# A minibinder against a SegE-like GIY-YIG protein

The binder covers a surface of short helices and loops, where aromatic and aliphatic side chains lie beside several charged ones. This surface belongs to the target, a putative endonuclease SegE-like GIY-YIG domain-containing protein. All structures and binding effects here are computed estimates that await experimental confirmation.

Target: MSYENPWRYNDEIVDENVPEDAVSFVYRITNIISGRQYLGKKTLSFKKTRAPLKGKKRKRKSYTDSGWREYYGSNLELNEERTLIGNHNFKREILRFCKTKGEASYYEAKYIFGEDAIIKETYYNEWCSLKVSKSHIRL

Starting binder: SREELKAEIRFLEMAIRGYRAMKRQLQSWLAAGLEPEMLEYGISTVEMVIARKKRRLAEVKRMLQ

In silico complex, binder last:
């Protein structure tokens, strides 16, 4: 069962075929009209403590889906453009599944600096993405 | 407008704090012995970005004086 504009890993749709030990992934989102790219990371599931079952005192633990299937990153400018031109113009690619959040942080940095994403105008990457600060995107 | 410049100052200060935190993370990985060439390059890149944002911050503050 696929969802709208699915994530791809090695050109294959990702839905229920996530590696069992994956906690997070590092990704690329590409505006296919402009070619502009964004590098980021996303957690697959959140651990959640739920109320005890009826008649029990112990709280339950469960995992809540992070909404990663619908996620298009946190970059303000990218998401403003996505609202204007639509989801279908943004290709989403998983670059690496990671077994820990630390691994995801490290590989995200490796991709960002390896591709010069915070200095190239062809990337959306910026630590703080408020609309009033668009002049700083040029670095 | 004056309010737009004030908002830009708040954004720049937040961004500089974020890049300083990123620099600290890169330095921590470097100290742990990870990929020194990539991490040294990353630290240099972040330092350049911080310097550019600090220059813009000073400029905006002068515009408000």

The binder has 65 residues, forming two helices joined by a loop. Every mutation is in the binder, and every residue numbered above 100 is the target's. Each step modifies the incumbent, the best design so far, and is judged against it.

## The first helix beside target Trp127

Step 1, Gly18→Asn + Met63→Glu, gives a variant predicted to associate far less readily than the starting design. Gly18 only grazes Trp127, and Met63, on the second helix, has no lasting target contact. The variant finds no reliable binding position, which these sparse contacts do not explain.

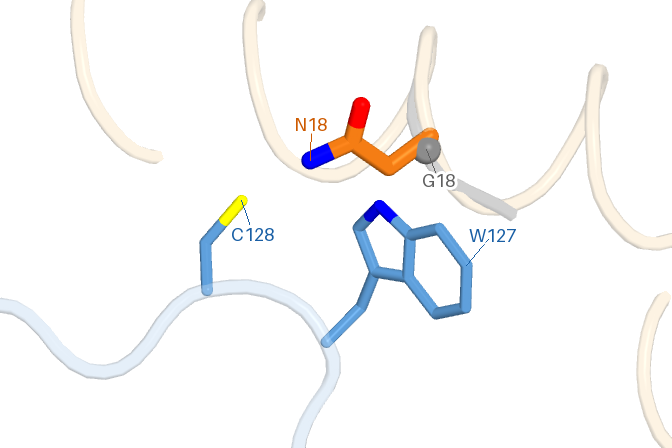
Gly18→Asn overlaid on the earlier pose near Trp127 and Cys128, with the old side chain gray, the new one orange and target residues blue. Dashes in these pictures mark polar contacts in a single prediction; the text counts only contacts that most of the models share.

## The second helix across the target's helical face

After step 2, Met38→Phe, predicted affinity improves. Methionine rests against Tyr106 and Lys110, while phenylalanine keeps both and also reaches Ala109 and Phe113. The broad ring probably covers this nonpolar patch more fully. The binder shifts and its Ala15 leaves Cys128, but Phe38 is carried forward.

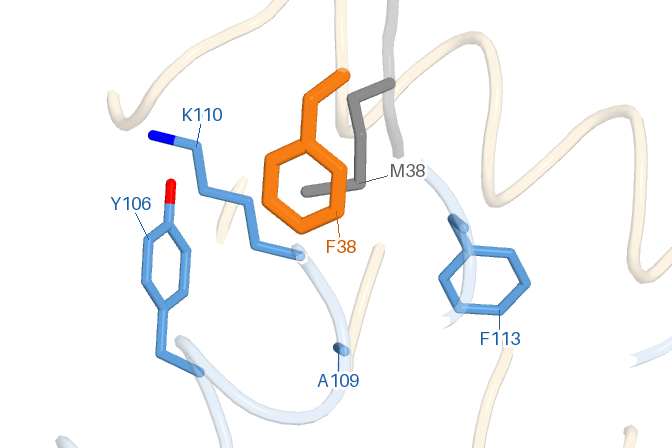
Met38→Phe with target Tyr106, Ala109, Lys110 and Phe113.

Step 3, Tyr41→Phe, yields a far worse predicted binder. The ring still touches Asp116, but removing the hydroxyl removes the hydrogen bond to it. This acidic target residue seems to need a polar partner.

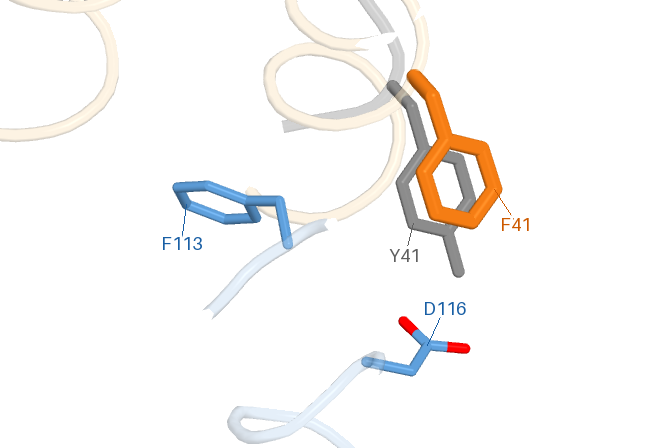
Tyr41→Phe with target Phe113 and Asp116.

In step 4, Thr45→Ile roughly preserves modelled binding. Threonine touches Phe113, Ile118 and Ile119, whereas isoleucine keeps only Phe113, and binder Met48 also loses Ile119. Greater hydrophobicity may offset the lost contacts. Thr45 stays.

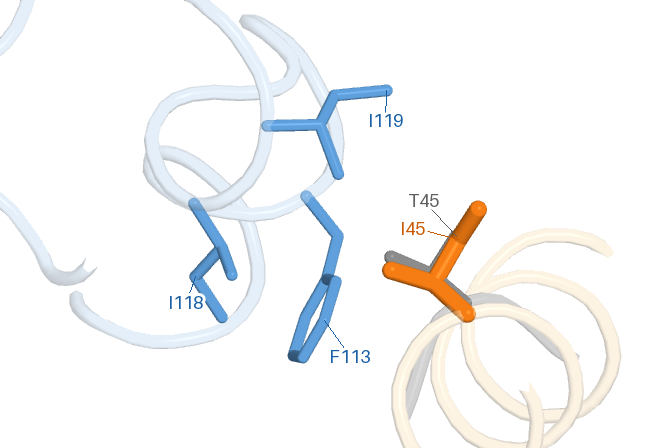
Thr45→Ile with target Phe113, Ile118 and Ile119.

## The target helix from Ser105 to Phe113

With step 5, Leu26→Met, the binder is expected to associate far less readily. Leu26, on the first helix, lies against Phe113, and the variant has no convincing bound arrangement. Both side chains are hydrophobic, so leucine's compact, branched shape may matter.

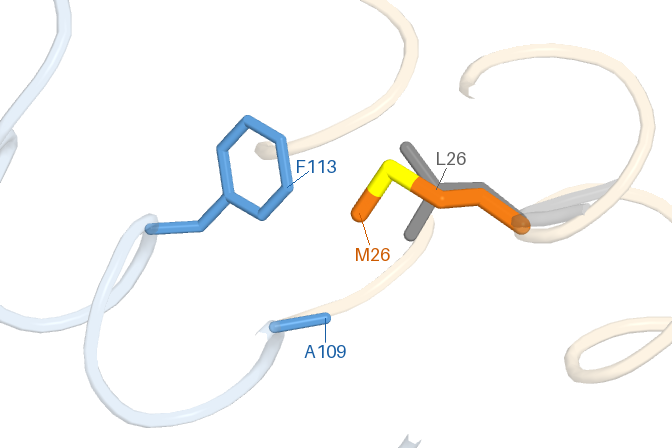
Leu26→Met overlaid on the earlier pose near target Ala109 and Phe113.

Computed affinity falls sharply after step 6, Trp29→Gly + Phe38→Glu. Trp29, late in the first helix, covers Ser105, Tyr106 and Ala109, overlapping the patch under Phe38. Without the two rings, no dependable complex forms. Lost packing, a flexible glycine and a charge on a nonpolar surface could each contribute.

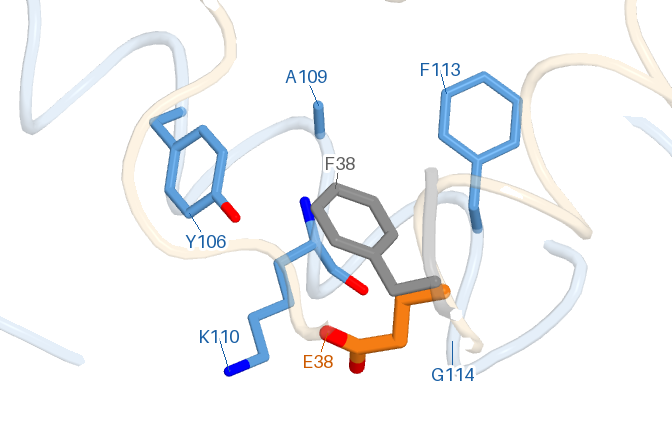
Phe38→Glu overlaid on the earlier pose near target Tyr106, Ala109, Lys110 and Phe113.

Step 7, Met14→Glu + Phe38→Tyr, makes a far worse predicted binder, and its placement is uncertain. Met14, on the first helix, has no stable target contact, so one suspect is the cost of burying a hydroxyl where Phe38 sits. The glutamate's effect cannot be separated from it, however.

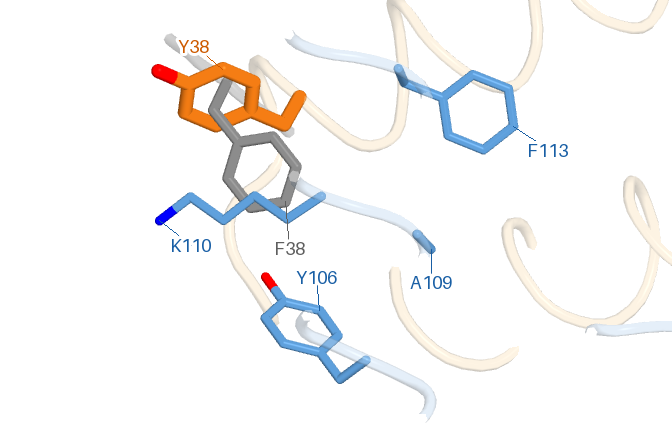
Phe38→Tyr with target Tyr106, Ala109, Lys110 and Phe113.

## Target Asp116 and the outer contacts

In step 8, Glu8→Asp + Tyr41→Gln loosens modelled binding. Early in the first helix, Asp8 brushes Leu130 where Glu8 has no steady partner. Gln41 loses tyrosine's packing and hydrogen bond with Asp116, and binder Thr45 loses Phe113. Glutamine can donate hydrogen bonds but may be too short here, a reading consistent with step 3 though not isolated.

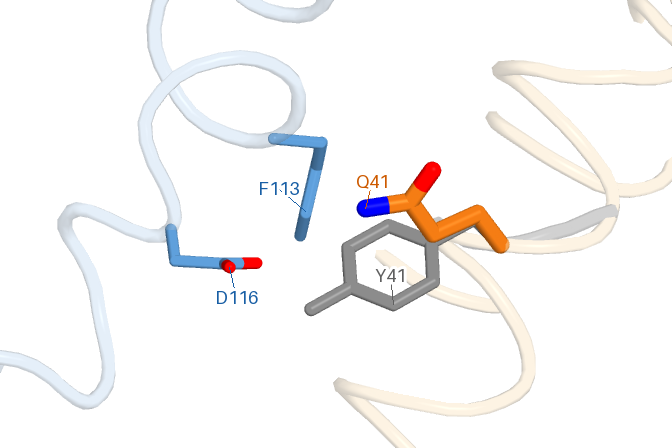
Tyr41→Gln with target Phe113 and Asp116.

The step 9 variant, Ala7→Gln + Phe38→Asp, is predicted to associate far less readily. Ala7, on the first helix, only skims Ile137, while Phe38 spreads over the target helix. The variant cannot be placed reliably. A short, charged aspartate plausibly substitutes poorly for the ring, although Gln7 may share responsibility.

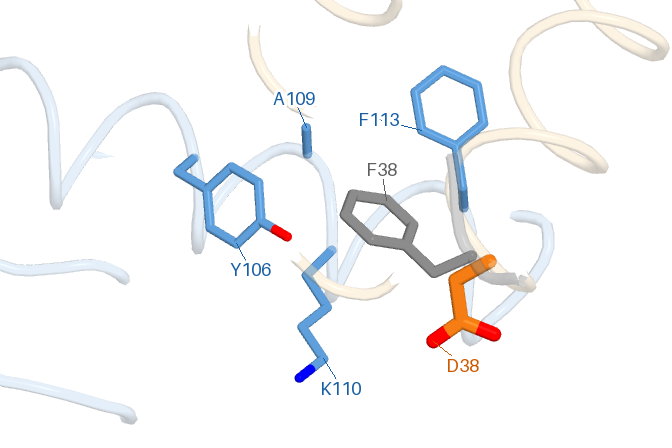
Phe38→Asp overlaid on the earlier pose near target Tyr106, Ala109, Lys110 and Phe113.

## Both helices around target Phe113 and Trp127

Predicted affinity is greatly reduced after step 10, Leu26→Met + Trp29→Val. The original pair spans Ser105, Tyr106, Ala109 and Phe113, and the new pair gives no well-defined complex. Met26 is already damaging alone in step 5, so the cost of the smaller valine is unknown.

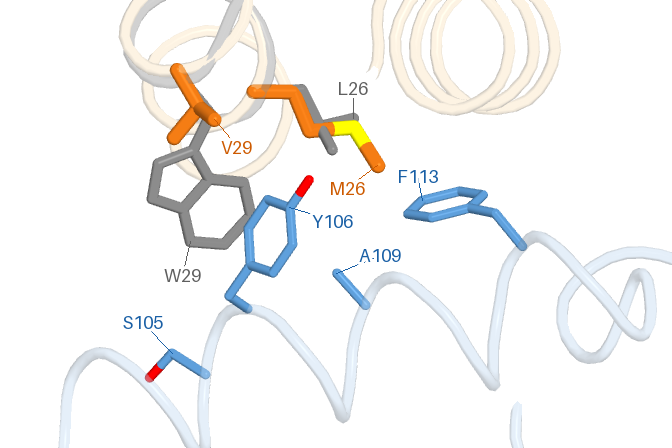
Leu26→Met + Trp29→Val overlaid on the earlier pose near target Ser105, Tyr106, Ala109 and Phe113.

Step 11, Gly18→Asn + Gly42→Ala, produces a better predicted binder. Asn18 lies against Trp127, where the incumbent's glycine has no steady contact. On the second helix, Ala42 turns a glancing touch on Phe113 into packing, although Phe38 loses Tyr106 and Ala109. Replacing glycines may fill small gaps and steady the helices, but neither mutation can take sole credit. Asn18 also appears in step 1, suggesting that the loss there depends on Glu63 or on the different surrounding sequence. Both mutations join Phe38 in the incumbent.

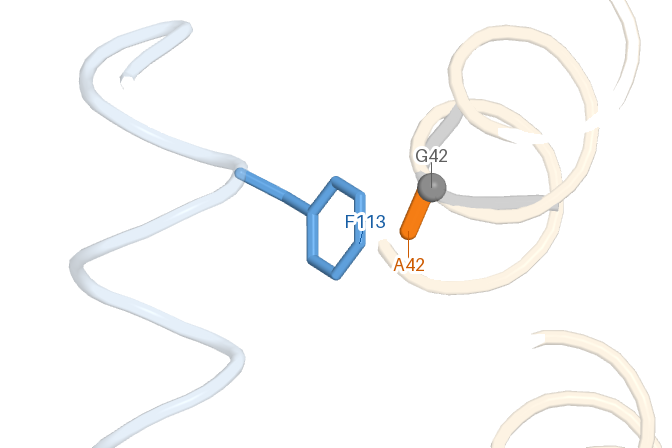
Gly42→Ala with target Phe113.

In step 12, Ala42→Leu greatly loosens computed binding. Alanine's methyl group sits directly against Phe113, and with leucine no reliable fit emerges. The space probably has room for little more than a methyl.

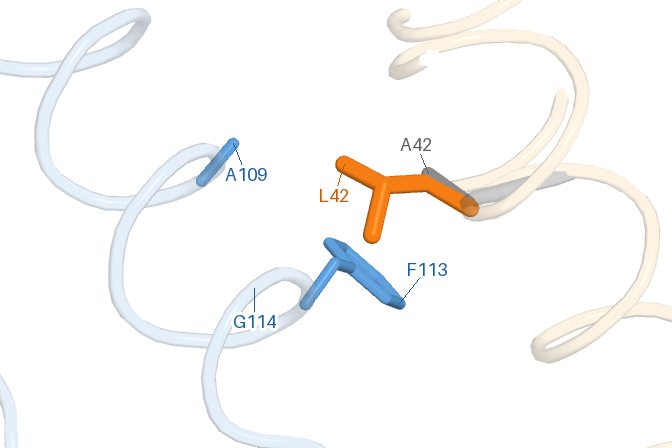
Ala42→Leu overlaid on the earlier pose near target Ala109, Phe113 and Gly114.

With step 13, Ala7→Arg + Ala42→Asn, the binder is expected to associate far less readily. The incumbent's two alanines rest on Ile137 and Phe113 respectively, and the variant has no settled position. Asparagine may crowd Phe113 as leucine seems to, and the long, charged arginine may suit Ile137 poorly.

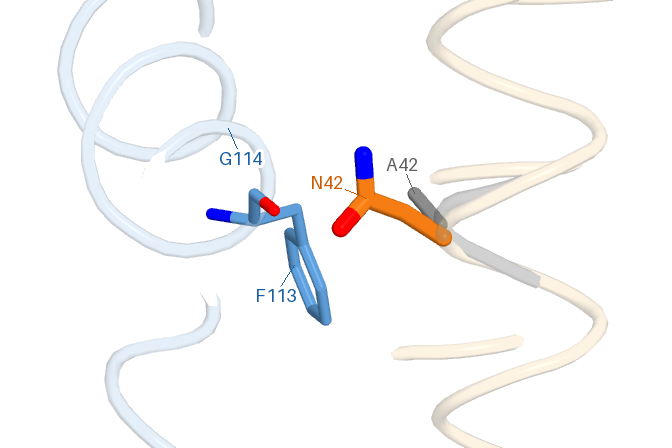
Ala42→Asn overlaid on the earlier pose near target Phe113 and Gly114.

Modelled affinity drops after step 14, Leu26→Phe + Val46→Leu. These positions meet Phe113 from opposite helices both before and after, and Phe26 adds Ala109. The contacts alone do not explain the decline, though the extra bulk may strain the fit.

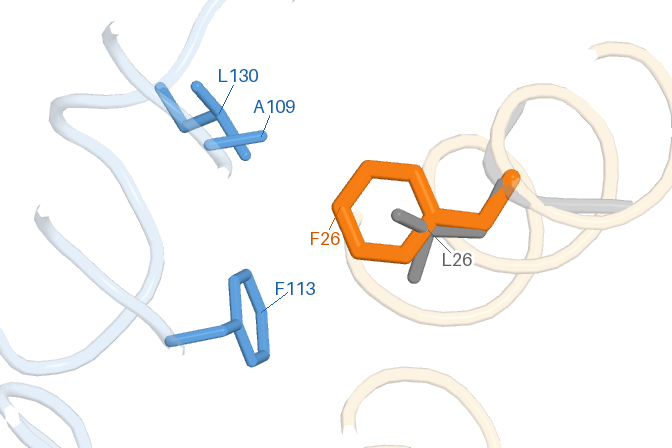
Leu26→Phe near target Ala109, Phe113 and Leu130, with the old binder overlaid on the new pose.

Step 15, Phe38→Met + Thr45→Ala, gives a far worse predicted binder. In the incumbent, Phe38 touches Lys110 and Phe113, while Thr45 bridges Phe113, Ile118 and Ile119. The variant has no trustworthy placement. Undoing step 2 while shortening residue 45 probably removes too much packing, though their shares are unknown.

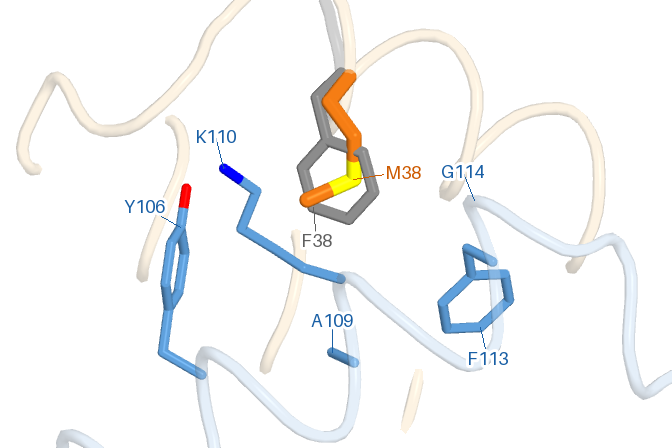
Phe38→Met overlaid on the earlier pose near target Tyr106, Ala109, Lys110 and Phe113.

In step 16, Asn18→Phe + Ala42→Pro is predicted to loosen binding severely. Asn18 and Ala42 rest on Trp127 and Phe113 respectively, and their replacements leave the complex undefined. Proline lacks a backbone NH and may distort the second helix, while phenylalanine may be too bulky beside Trp127.

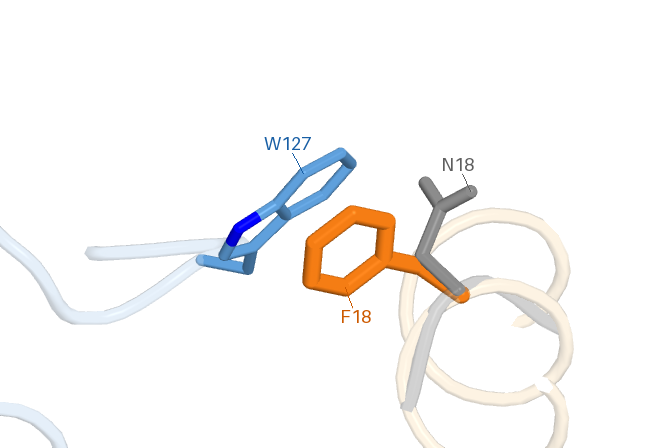
Asn18→Phe overlaid on the earlier pose near target Trp127.

## The whole interface

The best design carries Gly18→Asn + Met38→Phe + Gly42→Ala. It is predicted to bind far better than the starting design, with a confidently modelled interface.

Final binder: SREELKAEIRFLEMAIRNYRAMKRQLQSWLAAGLEPEFLEYAISTVEMVIARKKRRLAEVKRMLQ

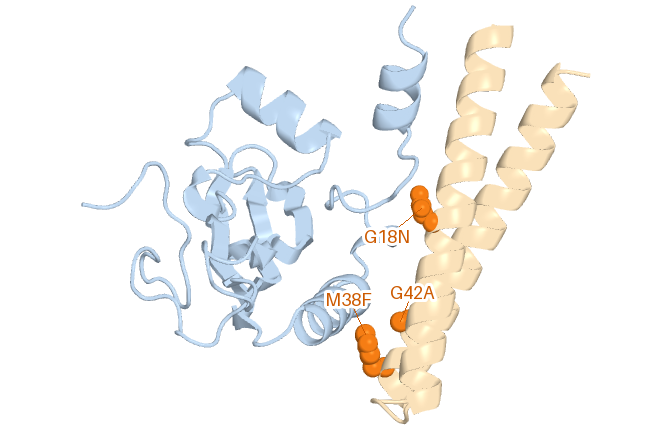
The final complex, with the target pale blue, the binder pale orange and the mutated side chains Asn18, Phe38 and Ala42 as orange spheres.

The predictions favor a close-fitting, largely nonpolar cradle for target Phe113, built from binder Met22, Leu26, Phe38, Ala42, Thr45 and Val46. They prefer leucine at 26, phenylalanine at 38 and a side chain as small as alanine at 42. Position 45 accepts threonine or isoleucine. Beside this core, they favor tyrosine at 41, whose hydroxyl reaches target Asp116.

Other modelled contacts surround the core, though none is tested alone. Binder Trp29 and Leu34 cover the Tyr106 region, Asn18 and Tyr19 meet Trp127, and Ala7 and Phe11 reach the helix from Val132 to Ile137. Binder Glu35 and Lys53 form salt bridges with target Lys110 and Glu126 respectively.

The predictions argue most directly against methionine at 26, removing the hydroxyl at 41 and bulk at 42. With less certainty, the paired mutations also discourage acidic or hydroxyl-bearing side chains at 38, shrinking Trp29, proline at 42, and enlarging 26 and 46 together.